Student: The target is an Imm1 family immunity protein from Allokutzneria.

Target sequence: MTLEVSYRAGADAATVGVVIDNAGQLAQLLTALAADDTSDALVIHRDRPRVGPRHIPDHQVLVGVRGEVGAIHFTDPTGSWVTHGDGPADEPVYAEMEFPSHCEVPVSDLEQALAEFLHSHQRPTHVAWQDAD

Starting nanobody, numbered sequentially: QVQLVESGGGLVQAGGSLRLSCAASGRTISINAMGWFRQAPGKERDIVAAIAYILGDTYYADSVKGRFTISRDNAKNTVYLQMNSLKPEDTAVYYCNAKRLPYYDPDFITSWGQGTQVTVSS

A model of the two together, with the target as the first chain:
């Protein structure tokens, strides 16, 4: 069970690739994503299918952290969802997109959701979701 | 719902250029790729080009490689198709589309535009 994570970090926006193969690595990842000079991350589960002649993953998972909260955008062939939590009242920007209001959950909930995703390769049930389709 | 509005079609002489635009509005967070298909009379709707949002990866049909360029304005939810060195066989209705995932398969297309006519005269 493996997550392939990519984001950009530092003043030169260098690409960072991280391989996650146990849940213990997720806290360090989320701490890294909280840094001011990091982008939000693309997360691909290695155990999900690849489809089409280009062998593209059948899903995209975007993860961002803003201080002590953050959001997940989960997309697969069956739909598109964003985390649903207590704030914000406006539409914050993650991954250069406007996410819907009330998309942010505590970082601890992001960690548990990603740990669940690592093991199940399915959309996590630890957090509430809003439909983004 | 996502709405797609196309513009930029028209009549042009062979060898000429056109630039198509497609603006997306509505629940645009669900869009992770956009593209263009075309349909000539009596033919099936065929892929022309596509762009994936996150990685910026592009696809082109062999018949348009080197002549057409797809691009995206990240801030405006708008995709462009620059068509250069146009040939009479490029004559078709061009349809913008949006996808939840960057597949070429029409089954993953969540929205289509109304279509814009491109006519290339000799």
């Amino acid at each position: 069970m493996t997550l392939e994570v990519s984001y950009r970090a530092g003043a030169d926006a260098a690409t960072v690739g991280v391989v996650i193969d146990n849940a213990g690595q997720l806290a360090q990842l989320l701490t890294a994503l909280a840094a001011d000079d990091t982008s939000d991350a693309l997360v691909i589960h290695r155990d999900r299918p690849r489809v089409g002649p280009r062998h593209i993953p059948d899903h995209q998972v975007l993860v961002g952290v803003r201080g002590e909260v953050g959001a997940i955008h989960f997309t697969d062939p069956t739909g598109s969802w964003v985390t649903h939590g207590d704030g914000p009242a406006d539409e914050p920007v993650y991954a250069e997109m406007e996410f819907p209001s009330h998309c942010e959950v505590p970082v601890s909930d992001l960690e548990q959701a990603l740990a669940e995703f690592l093991h199940s390769h399915q959309r996590p049930t630890h957090v509430a979701w809003q439909d983004a389709d | 719902q996502v709405q797609l509005v196309e513009s930029g079609g028209g009549l042009v002489q062979a060898g000429g250029s056109l630039r198509l635009s497609c603006a997306a509005s509505g629940r645009t967070i669900s869009i992770n790729a956009m593209g263009w298909f075309r349909q000539a009379p009596g033919k099936e709707r065929d892929i022309v080009a596509a762009i994936a949002y996150i990685l910026g990866d592009t696809y082109y049909a062999d018949s348009v490689k080197g002549r057409f360029t797809i691009s995206r304005d990240n801030a405006k939810n708008t995709v462009y198709l620059q068509m250069n060195s146009l040939k009479p066989e490029d004559t078709a209705v061009y349809y913008c589309n949006a996808k939840r995932l960057p597949y070429y398969d029409p089954d993953f297309i969540t929205s289509w535009g109304q279509g814009t006519q491109v006519t290339v005269s000799s």

Tutor: All structures and binding effects here are computed predictions, not measurements.

Student: In the binder's CDR3, R100 lies against target T75, G79 and S80, hydrogen-bonds to the P77 backbone and forms a salt bridge with D133. Would binding suffer with R100→H?

Tutor: Yes, predicted binding suffers badly, and no reliable bound arrangement emerges. Histidine, shorter and mostly uncharged, probably cannot maintain the salt bridge.

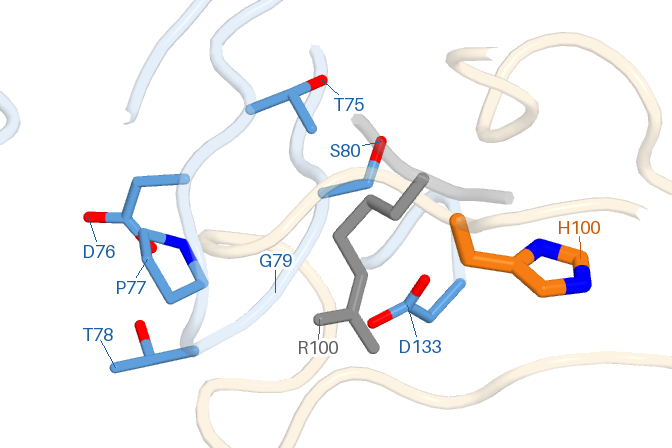
R100→H laid onto the starting pose, with the old side chain gray, the new one orange and target residues, including T75, P77 and D133, blue. Throughout, dashed lines are the polar contacts of just the one model drawn; the text counts only contacts that most of the models share.

Student: Binder L101 touches target D58, H59, Q60, T75 and D76. Is L101→T favourable?

Tutor: No, it is predicted to be unfavourable, and the binder's placement becomes uncertain. Threonine may be too small to cover that patch.

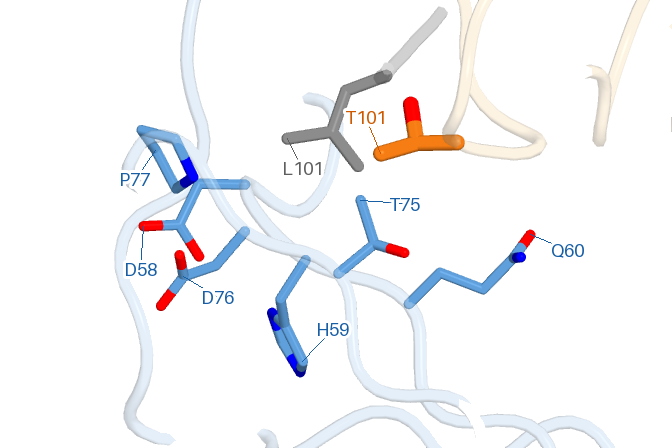
L101→T beside target D58, H59, Q60 and T75.

Student: In CDR2, I54 contacts target L42 and L62. Does I54→F improve or worsen binding?

Tutor: It improves predicted binding, so this candidate becomes the current lead. Phenylalanine keeps both leucine contacts and reaches target D40, A41, A95 and E96, suggesting that its ring fills the site better. Binder I29 and N32 also gain hydrogen bonds to target H73 and Q60, respectively.

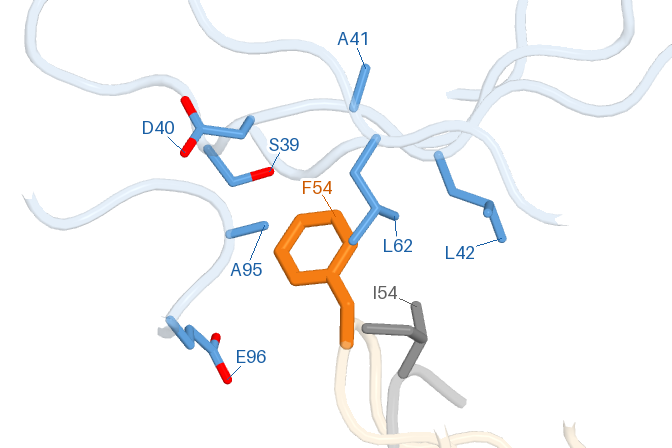
I54→F among target A41, L42, L62 and A95.

Student: Y104 in CDR3 rests against target R54. How does Y104→Q compare with the current lead?

Tutor: It is predicted to outperform it, and is carried forward. Glutamine still touches target R54, while binder K76 gains contact with target E96. These contacts do not clearly explain the improvement.

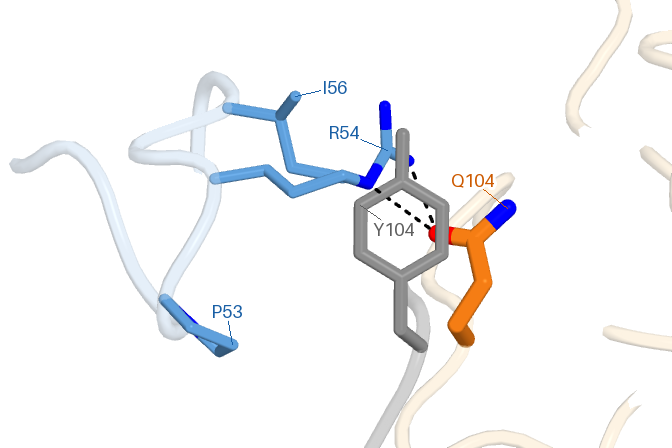
Y104→Q near target P53, R54 and I56.

Student: F108 in CDR3 touches target P77. Is F108→M expected to enhance or reduce affinity?

Tutor: It is expected to do neither, so F108 stays. Methionine makes no lasting target contact, and some contacts elsewhere rearrange, suggesting that this ring's packing is dispensable.

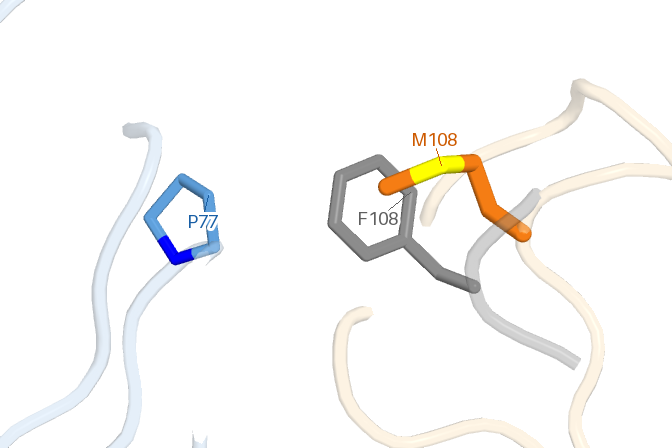
F108→M beside target P77.

Student: R27 in CDR1 hydrogen-bonds to the backbone of target D131 and D133 and touches A132. R27→G: gain, loss or wash?

Tutor: A large predicted loss. Glycine has no stable contact, the binder shifts, and its Y103 loses hold of target P57. Arginine probably anchors the target's acidic tail, and glycine may also loosen the loop.

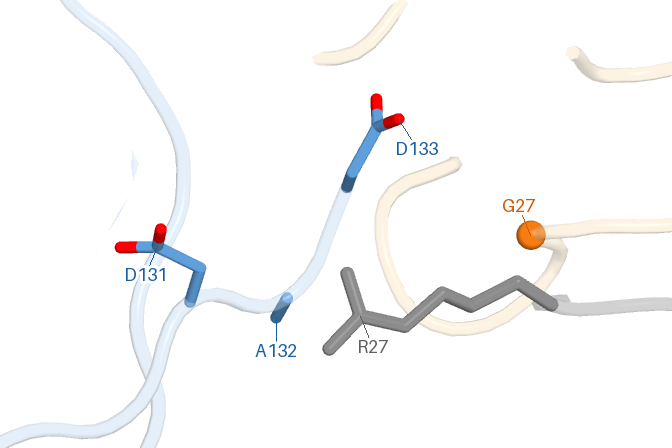
R27→G near target D131, A132 and D133.

Student: Binder F54 contacts target D40, A41, L42, L62, A95 and E96. Would F54→R hurt binding?

Tutor: Yes, the predicted damage is severe, with no convincing complex. Despite the acidic neighbours, a charged group probably sits poorly against the target's leucines.

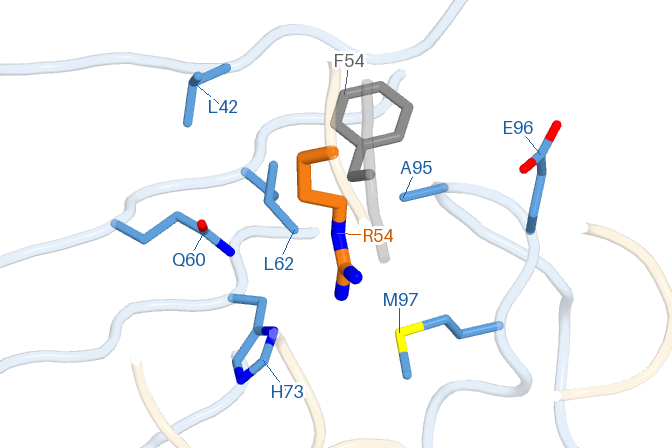
F54→R with target L42, L62, A95 and E96.

Student: Next door in CDR2, L55 lies against target S6, R8 and L42. Is L55→Y a favourable replacement?

Tutor: No, it is predicted to be strongly unfavourable, leaving the binding mode unresolved. Tyrosine may be too bulky to lie against these strands.

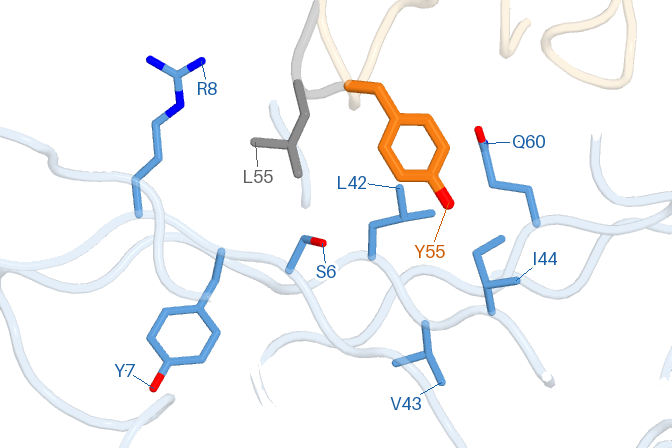
L55→Y laid onto the current lead's pose, near target S6, R8 and L42.

Student: N32 in CDR1 hydrogen-bonds to target Q60 and T75. Can you tell me whether N32→F improves or worsens binding?

Tutor: It drastically worsens predicted binding, with no dependable placement. Phenylalanine cannot supply those side-chain hydrogen bonds and probably crowds a polar spot.

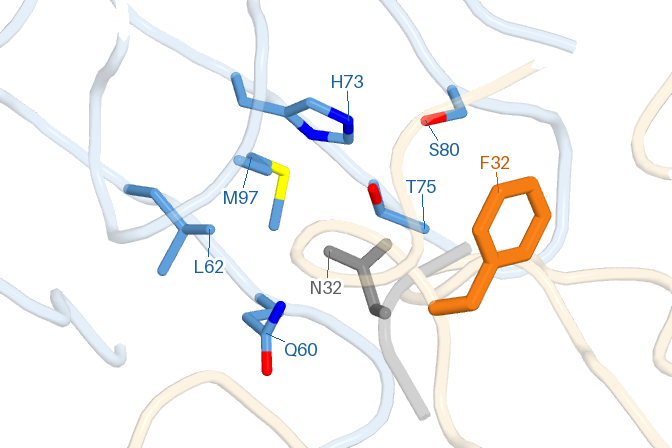
N32→F laid onto the current lead's pose, near target Q60, H73 and T75.

Student: F54→I removes the binder ring spanning target D40 to L42, L62, A95 and E96. How does this reversion compare with the current lead?

Tutor: It is predicted to underperform. Isoleucine retains only target L62, and the hydrogen bonds that binder I29 and N32 gained with phenylalanine disappear. The ring may therefore help seat CDR1 too.

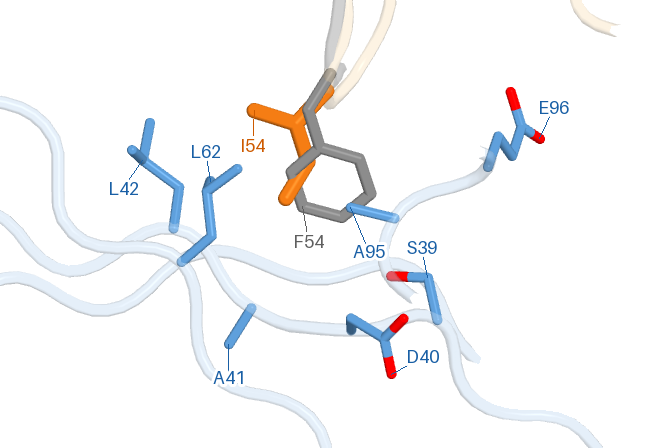
F54→I among target L42, L62 and A95.

Student: At that same site around target L42 and L62, is F54→L expected to enhance or reduce affinity?

Tutor: It is expected to reduce it sharply. Leucine touches target A41, L42, L62 and A95 but misses D40 and E96, and CDR1 loses hydrogen bonds. Hydrophobicity alone seems insufficient, though the contacts do not explain why leucine costs more than isoleucine.

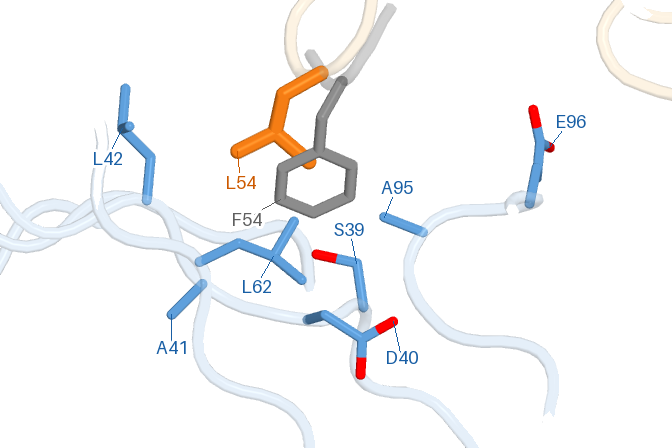
F54→L among target D40, L42, L62 and E96.

Student: Binder R100 now engages target T75, G79, P77 and D133. Is R100→L a gain, a loss or a wash?

Tutor: A heavy predicted loss, without a trustworthy pose. Leucine offers neither charge nor side-chain hydrogen bonding, which this position probably needs.

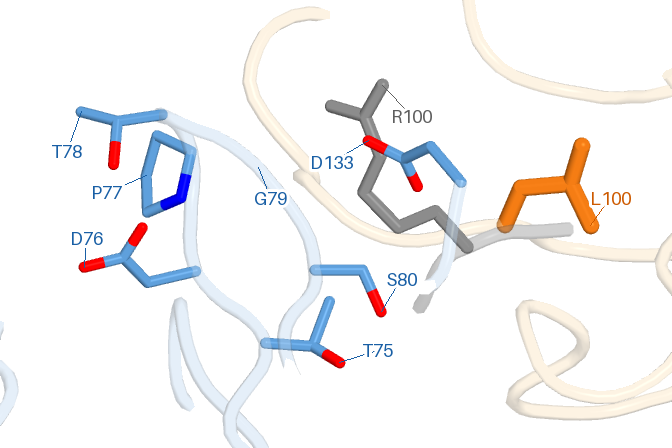
R100→L near target T75, P77 and D133.

Student: Returning to binder L55, against target S6, R8 and L42, would binding suffer with L55→R?

Tutor: Yes, it is predicted to suffer greatly, and no clear bound position emerges. Arginine probably sacrifices hydrophobic packing while bringing positive charge close to target R8.

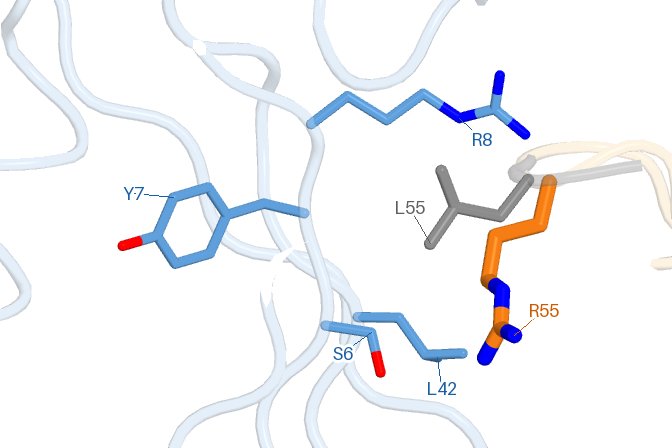
L55→R laid onto the current lead's pose, beside target S6, R8 and L42.

Student: Is R100→Y favourable, replacing the binder arginine that bonds to target P77 and D133?

Tutor: No, the prediction is very unfavourable. Tyrosine touches target T75 and P77 but makes neither the hydrogen bond nor the salt bridge, and binder I29 loses target H73. Packing apparently cannot replace those polar links.

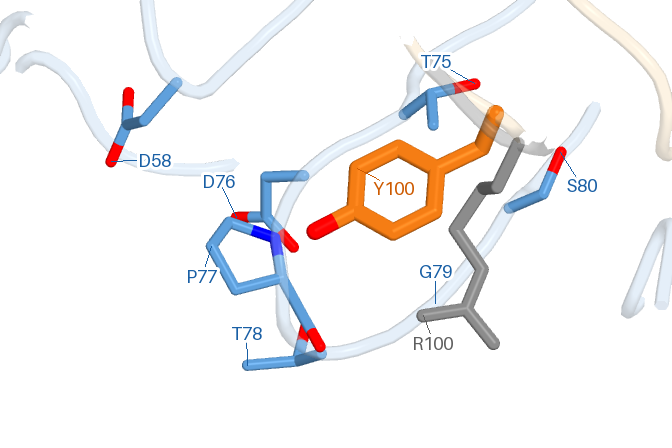
R100→Y beside target T75, P77 and G79.

Student: Y53 in CDR2 only grazes target E96 and M97. Does Y53→L improve or worsen binding?

Tutor: It greatly improves predicted binding, and this candidate becomes the current lead. Leucine itself has no persistent target contact. Around target E96, binder N74 gains a hydrogen bond and packing, while binder R72 loses its bond to the backbone and K76 its contact. Removing the ring may let neighbours settle better, but the contacts leave the size of the gain unexplained.

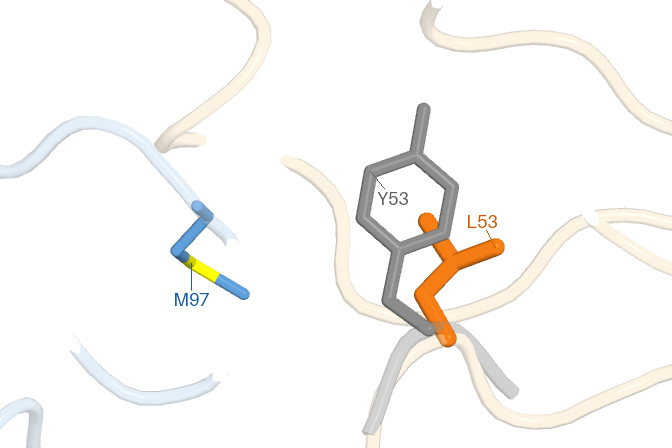
Y53→L near target M97.

Student: Binder L55 still touches target S6, R8 and L42, and its backbone hydrogen-bonds to R8. How does L55→P compare with the current lead?

Tutor: It is predicted to fall far short. Proline only brushes target R8 and L42, and binder N74 loses its hydrogen bond to target E96. The rigid ring, which leaves no backbone NH, probably distorts the loop and covers less surface.

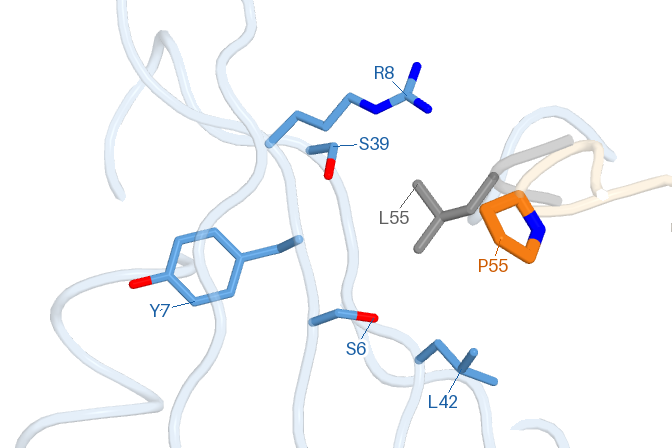
L55→P beside target S6, R8 and L42.

Student: Binder R100 retains its links to target T75, G79, P77 and D133. Should R100→T enhance or reduce affinity?

Tutor: A steep reduction is expected. Threonine merely skims target T75, and binder I29 and S30 lose contacts. As with the other replacements here, arginine's combination of reach and charge seems to be missing.

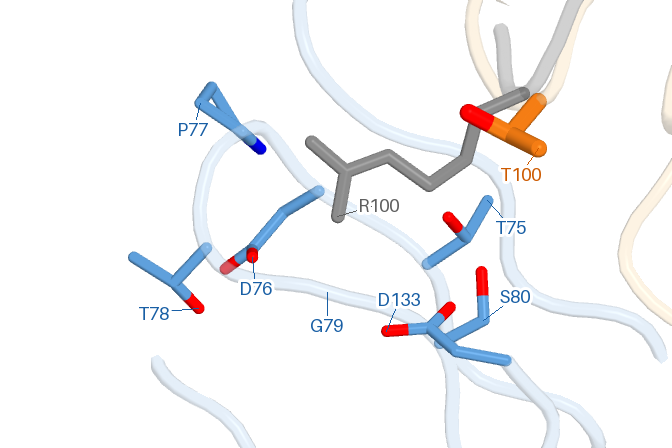
R100→T near target T75, P77 and D133.

Student: Binder N32 hydrogen-bonds to target Q60 and T75. N32→T: gain, loss or wash?

Tutor: A predicted loss. Threonine still touches target Q60 but makes neither bond, although binder R100 gains one to the backbone of target D76. It probably fits better than phenylalanine but lacks the reach of asparagine's amide.

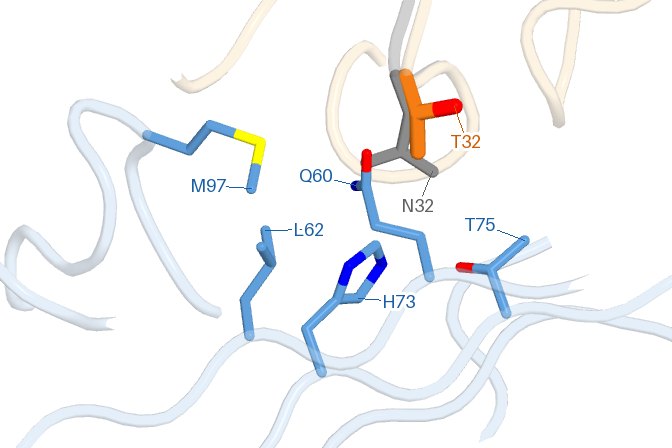
N32→T beside target Q60 and T75.

Student: Which candidate is best overall?

Tutor: The one carrying Y53→L + I54→F + Y104→Q. It is predicted to bind far better than the starting design, with a confidently modelled interface.

Its sequence: QVQLVESGGGLVQAGGSLRLSCAASGRTISINAMGWFRQAPGKERDIVAAIALFLGDTYYADSVKGRFTISRDNAKNTVYLQMNSLKPEDTAVYYCNAKRLPYQDPDFITSWGQGTQVTVSS

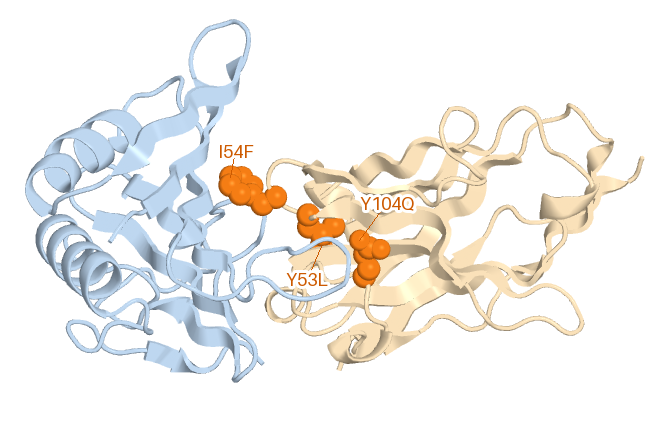
The final complex, with the target pale blue, the binder pale orange and the side chains from Y53→L + I54→F + Y104→Q as orange spheres.

Student: What does this target want from a binder?

Tutor: The predictions favour arginines at binder positions 27 and 100 to hold the target's acidic tail, with R100 also bonding to the backbone of target P77. They favour phenylalanine at 54 for the patch around target L62 and A95, leucine at 55 against target S6, R8 and L42, and leucine at 101 near target H59 and T75. Asparagine at 32 supplies hydrogen bonds to target Q60 and T75. Binder I29 and Y103 also pack at the interface, though no replacement tests them.

At the edges, the predictions prefer leucine at binder position 53 and glutamine at 104 over tyrosine, and tolerate methionine at 108. They argue against removing either anchoring arginine, trading the ring at 54 for an aliphatic or positive side chain, putting tyrosine, arginine or proline at 55, shrinking 101 to threonine, or giving up the amide at 32.